The target was a YCII-related domain-containing protein.

Target sequence: MARYMLSVHSREGEVREPPTEEEMQRSHAQLGVIEREMAAEGAWVFSARLHEAGTATVVRMSGDEVLTTDGPFAESKDHLGGFYLIEAADLDAALGWAAKVTAAIGVPIEVRPLAGFADEPRA

Starting minibinder sequence: MSEEQEEILSEFLKMLLDAMKDGDDGEEEAEEIMEEYESEHSDAELIEELERYYLLFLAYYPDRRPRRRR

Computed backbone of the complex, before any changes:
Amino acid sequence: MARYMLSVHSREGEVREPPTEEEMQRSHAQLGVIEREMAAEGAWVFSARLHEAGTATVVRMSGDEVLTTDGPFAESKDHLGGFYLIEAADLDAALGWAAKVTAAIGVPIEVRPLAGFADEPRA
Amino acid sequence: MSEEQEEILSEFLKMLLDAMKDGDDGEEEAEEIMEEYESEHSDAELIEELERYYLLFLAYYPDRRPRRRR
Repeated sequence: MARYMLSVHSREGEVREPPTEEEMQRSHAQLGVIEREMAAEGAWVFSARLHEAGTATVVRMSGDEVLTTDGPFAESKDHLGGFYLIEAADLDAALGWAAKVTAAIGVPIEVRPLAGFADEPRA
Repeated sequence: MSEEQEEILSEFLKMLLDAMKDGDDGEEEAEEIMEEYESEHSDAELIEELERYYLLFLAYYPDRRPRRRR
């Protein structure tokens, strides 16, 4: 078993027509089914969505002082918007989950294997 | 979920769709809507459903970062 992040990214400057209420309801129902299937198969580990990149703050040391700066680390066109963290037997299994998610929400899903994982704070 | 909770979800979705039509302010409006609904409801199943709609909103809402930091 290995862990994978299935992520969606927002693209700076992209303009879309809003979905209809029916389209949102359908995507919502489809995601609900997928999430329940993940849980039932023991694949679901964690999921989250992030506010837009403009809400980020960078915290760094400058000499002995902590400095904060508005905005994300870089001015890229693509920013992480949300993810599922899953456990799957291999990449093919993870891609199977990603295919279901992208079909439900209509946007690309990036699949990235985790190199390491910690799920409890170290004492 | 109850019929009352489904009504709550329907109204929430309509407010999100209205916010999606708002150019630069739509995500801020959606955040305020989500915070209000989370403060008014504590049922875990309902909160999960609200969050799923909110995450869909974020996936569809265009990333229109202001020319200055927000």

Every structure and every effect on binding described here was computed, not measured in an experiment.

The first candidate carried R52H and L55Q, both in the binder's third helix, and was a far poorer predicted binder than the starting design. Arg52 had lain against target His28, Leu31 and Gly32 and formed a salt bridge with Glu35, while Leu55 had rested on target Arg49. Histidine lacks arginine's reach and dependable charge, and glutamine is more polar than leucine. Either change could have mattered, but the candidate could not be placed reliably on the target.

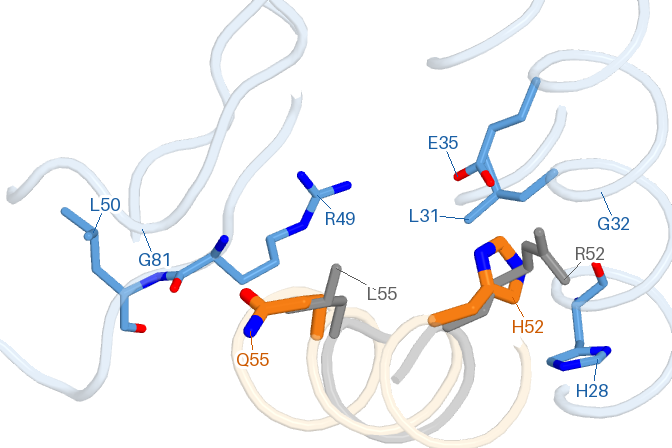
R52H and L55Q laid onto the earlier design's pose near target His28, Leu31, Glu35 and Arg49, with old side chains gray, new ones orange and target residues blue. Dashes in these pictures mark polar contacts in a single prediction; the text counts only contacts that most of the models share.

M20N in the first helix, together with R69K in the tail, came out behind in the prediction. Met20 had packed against target Pro18 and Pro19, whereas the shorter, polar asparagine only grazed Pro18. Binder Arg69 had hardly touched the target, so poorer cover of the nonpolar proline rings seemed the likelier cause.

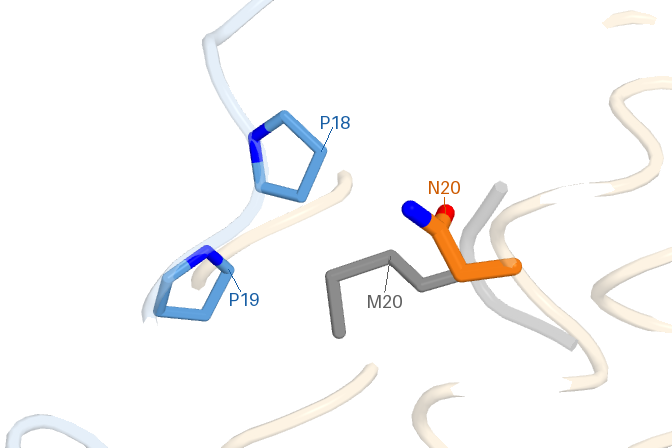
M20N beside target Pro18 and Pro19.

Two tail mutations, R65H and R69F, left predicted binding about the same. Neither position held a firm target contact before or after. The hydrogen bond from binder Tyr60 to target Ser27 disappeared without evident cost, suggesting that it was dispensable. The starting design remained the current lead.

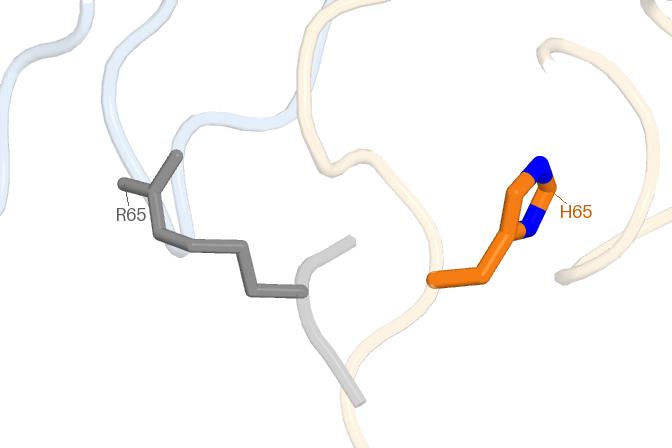
R65H, with the old binder laid onto the new pose and no target residue near enough to draw.

The third-helix pair E49R and R52Q was predicted to weaken binding. Gln52 hydrogen-bonded to target Glu35, but gave up the salt bridge and the packing along His28, Leu31 and Gly32. Arg49, like the glutamate before it, hydrogen-bonded to target His28, yet it brought a positive charge close to target Arg36. Both the lost contacts and the new repulsion may have contributed.

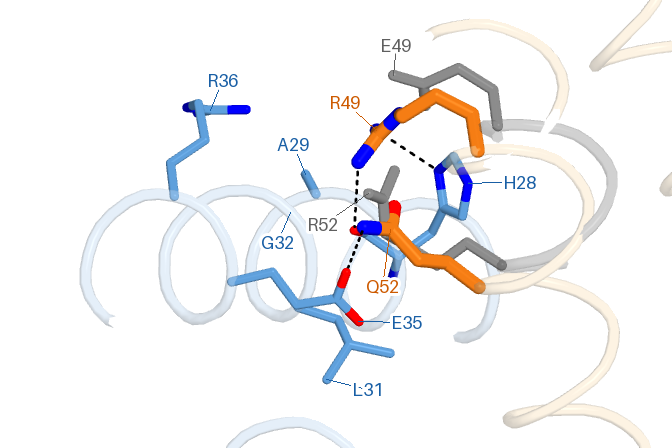
E49R and R52Q near target His28, Leu31, Gly32, Glu35 and Arg36.

With L56F and L58Q in the same helix, the next candidate was far inferior by the score. Leu56 had nestled among target Met24, Ser27, His28, Leu31 and Ile105, and Leu58 had leaned on target Arg49. A rigid aromatic ring may have been too bulky for the first site, or glutamine too polar for the second. No dependable model of the complex emerged to distinguish these explanations.

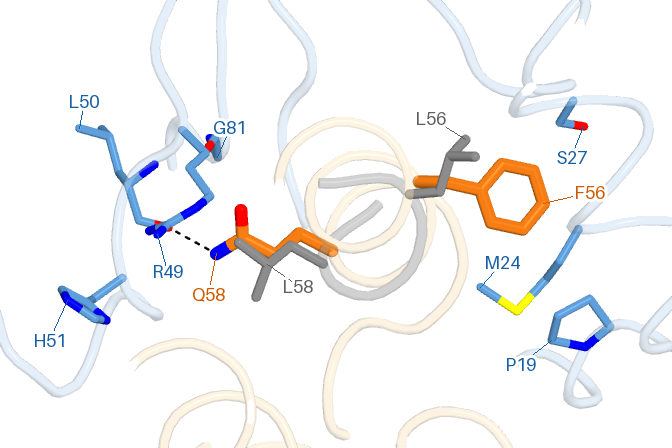
L56F and L58Q with target Pro19, Met24, Ser27, Arg49 and His51.

K14M and M20Q, both in the first helix, made a poorer predicted binder. Met14 still packed against target Glu21, though without a complementary charge, while Gln20 only brushed target Pro18 and Pro19. Binder Leu13 also lost its contact with Glu21. The result resembled that with asparagine at position 20, again suggesting that a polar amide suited the prolines poorly, although K14M could have shared the blame.

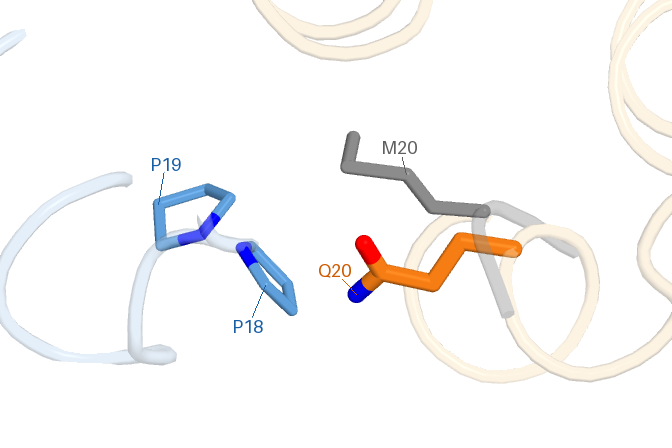
M20Q beside target Pro18 and Pro19.

Combining E49D in the third helix with R65A in the tail produced a candidate about level with the current lead in the prediction. Asp49 lost the side-chain hydrogen bond to target His28 but kept the backbone hydrogen bond, the packing and the negative charge, which apparently sufficed. Ala65 replaced an unengaged arginine and merely skimmed target Glu12.

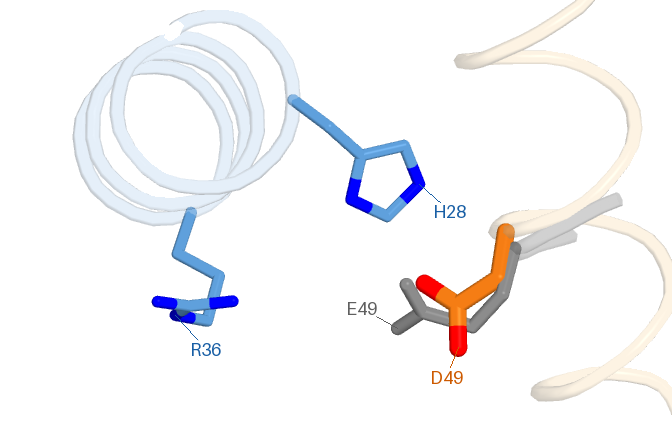
E49D near target His28 and Arg36.

When E49D was paired with M20F instead, predicted binding was again essentially unchanged. Asp49 behaved as before, and Phe20 covered target Pro18 and Pro19 as methionine had. Aromatic rings often pack well against proline. Set beside the two amide substitutions, this suggested that nonpolar character mattered more at position 20 than exact shape. Neither mutation was kept.

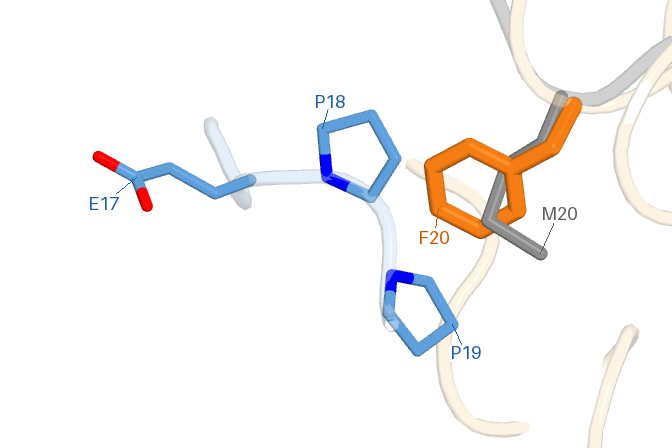
M20F with target Glu17, Pro18 and Pro19.

S10K in the first helix and A59I near the end of the third came out ahead in the prediction. Ala59 had scarcely reached target Arg16 and Val107. The larger isoleucine packed against target Val8 and Val107, and its backbone hydrogen-bonded to Arg16. In the binder's tail, Asp63 gained a backbone hydrogen bond with target Glu14, and Pro66 settled against target Glu12. Lys10, like the serine before it, only grazed target Glu21, so better filling of the valine patch was the more plausible explanation, though the mutations were not tested separately. Both were carried forward in what became the current lead.

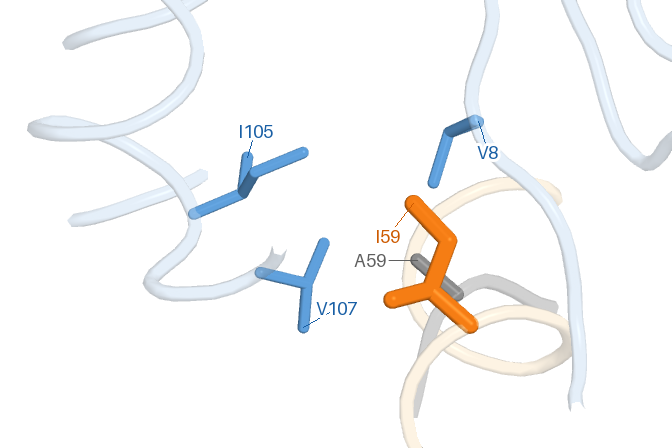
A59I with target Val8, Ile105 and Val107.

Adding E51Q and Y53L to the third helix was predicted to weaken binding greatly. In the current lead, Glu51 formed a salt bridge with target Arg49, and Tyr53 spanned target Met24 and His28. The neutral Gln51 made no lasting contact, and Leu53 reached only His28. The binder also shifted on the target and lost its new tail contacts, suggesting that the charge pair, the broad ring or both had helped to set its orientation.

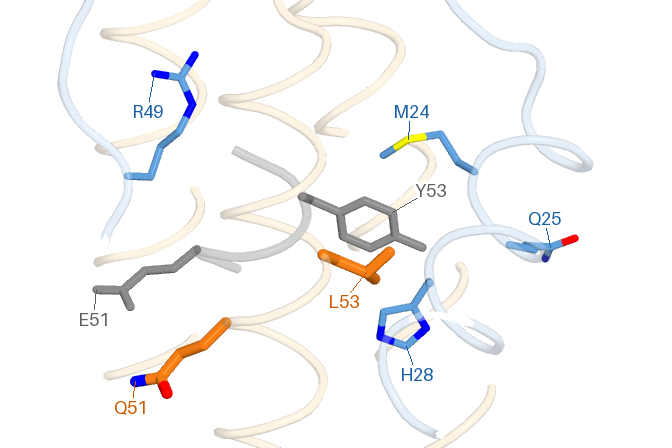
E51Q and Y53L near target Met24, Gln25, His28 and Arg49.

A candidate bearing L13A in the first helix and R64K in the tail fell far behind in the prediction. Leu13 had packed against target Met24 and Gln25, which alanine was too short to engage. Binder Leu17 picked up a contact with Met24, but binder Tyr60 lost its own. Since position 64 had no steady partner in either design, disrupted packing around Met24 was the probable cause.

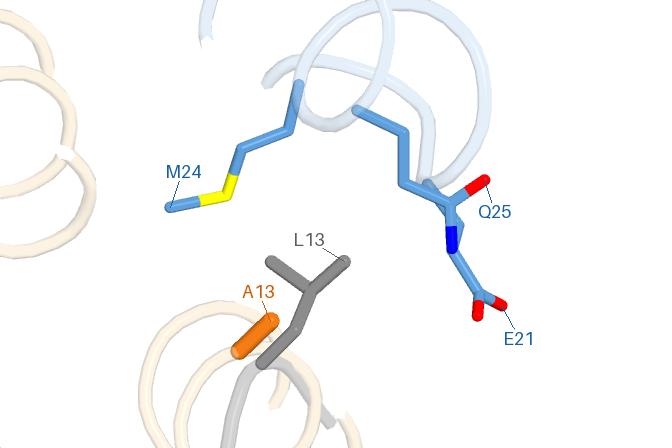
L13A beside target Glu21, Met24 and Gln25.

E51Y and I59Q, both in the third helix, gave a candidate that was inferior by the score. Tyr51 offered nothing in place of the salt bridge to target Arg49. Gln59 kept the backbone hydrogen bond to target Arg16 but no longer packed against Val8 and Val107, as might be expected of a polar group facing valines. Binder Tyr60 also lost its hydrogen bonds to the target. Either mutation could have accounted for the decline.

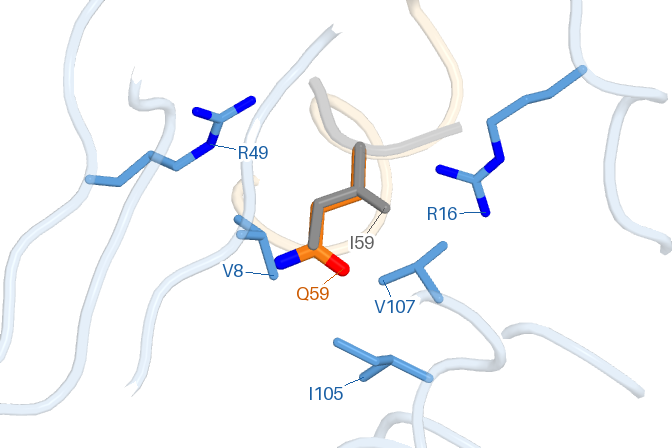
I59Q with target Val8, Arg16, Arg49, Ile105 and Val107.

The combination of L56N in the third helix and R67K in the tail was a much poorer predicted binder, and no trustworthy bound arrangement was found. Arg67 had formed a salt bridge with target Glu52, which lysine could in principle preserve. Asparagine, however, put a polar amide where Leu56 had met the nonpolar target residues Met24, Leu31 and Ile105. Together with the L56F candidate, this suggested a site sensitive to both shape and polarity.

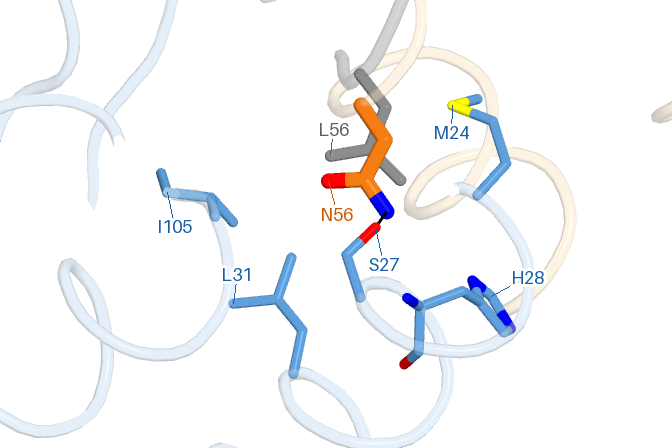
L56N among target Met24, Ser27, His28, Leu31 and Ile105.

E31L in the second helix and R68H in the tail made no appreciable difference to the score. Glu31 had packed against target His51 while lying near the like-charged Glu52. Leucine removed that repulsion but barely reached His51, so the effects may have cancelled or simply been small. Position 68 had no stable contact either way, and the current lead was retained.

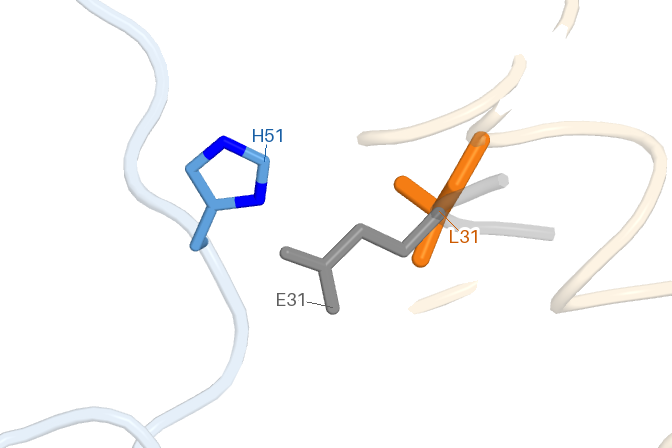
E31L beside target His51, with the old binder laid onto the new pose.

Replacing two third-helix tyrosines, through Y53Q and Y60E, was predicted to weaken binding severely. Tyr53 had covered target Met24 and His28. Tyr60 had packed against target Pro19, Met24 and Ile105 while hydrogen-bonding to Ser27 and the Ile105 backbone. The candidate could not be positioned with confidence, plausibly because it removed both rings from around Met24 and brought a charge to a largely nonpolar surface.

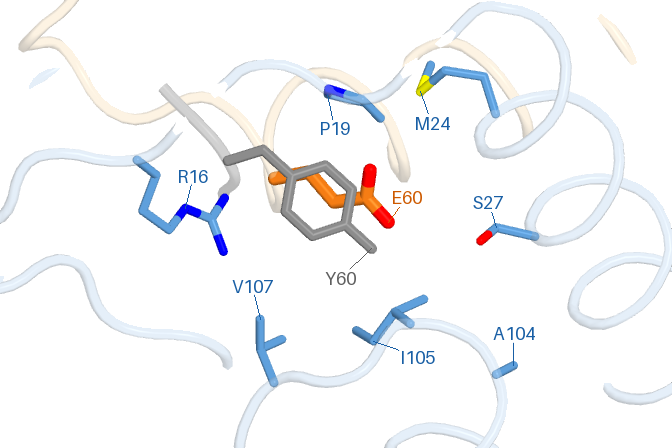
Y60E near target Pro19, Met24, Ser27 and Ile105.

K14R in the first helix, with Y54M in the third, yielded a better predicted binder. Lys14 had only brushed target Glu21 in the current lead, whereas arginine packed against it and formed a salt bridge. Tyr54 had touched and hydrogen-bonded to target His51, while the flexible methionine lay against target Arg49 instead. Binder Leu58 and Arg64 also gained contacts with target Gly81 and Ser10, respectively. The benefit could have come from the charge pair, the repacking or both, and both mutations were kept.

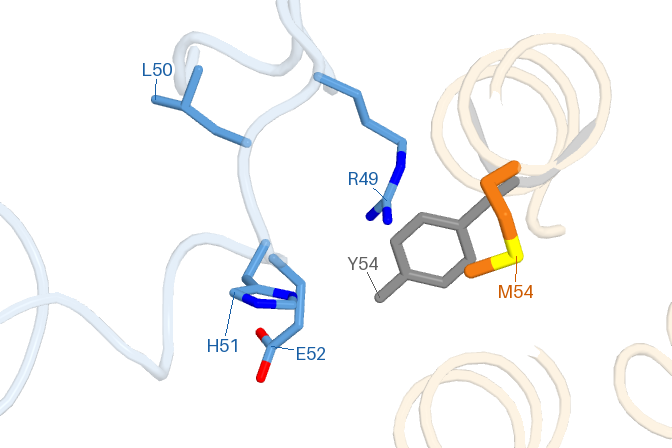
Y54M with target Arg49, Leu50, His51 and Glu52.

That candidate was the best design overall. Carrying S10K, K14R, Y54M and A59I, it was far superior to the start by the score, and its interface was modelled with confidence.

Final sequence: MSEEQEEILKEFLRMLLDAMKDGDDGEEEAEEIMEEYESEHSDAELIEELERYMLLFLIYYPDRRPRRRR

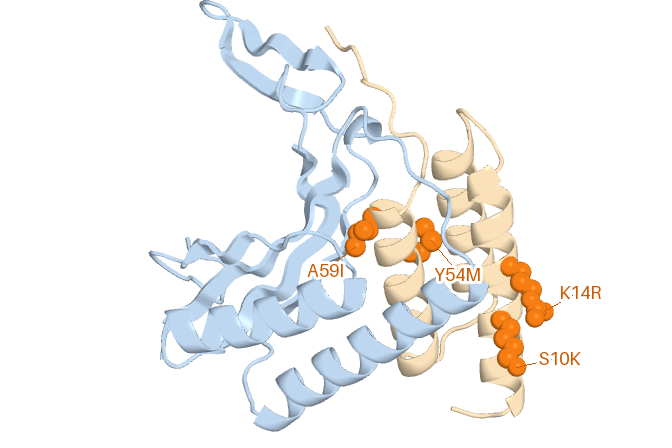
The whole final complex, with the target pale blue, the binder pale orange and the side chains changed by S10K, K14R, Y54M and A59I as orange spheres.

Against this target, the predictions favored a nonpolar core supplied mainly by the binder's third helix: leucine at 56 among target Met24, Leu31 and Ile105, tyrosines at 53 and 60 around Met24, and isoleucine at 59 against Val8 and Val107. From the first helix, they favored leucine at 13 beside target Met24, and either methionine or phenylalanine at 20 against target Pro18 and Pro19.

Around that core they favored complementary charges: binder Arg14 with target Glu21, binder Arg52 with target Glu35, and binder Glu51 with target Arg49, against which binder Met54 also packed. Either acidic residue served at binder position 49, and substitutions at 31, 65, 68 and 69 appeared in candidates with little predicted change. Because mutations came in pairs, these individual preferences remained inferences. The changes to avoid, as judged by the predictions, were shrinking the side chains around target Met24, enlarging Leu56 to an aromatic residue, placing polar groups at binder positions 20, 56 or 59, and removing the charges at 51 or 52.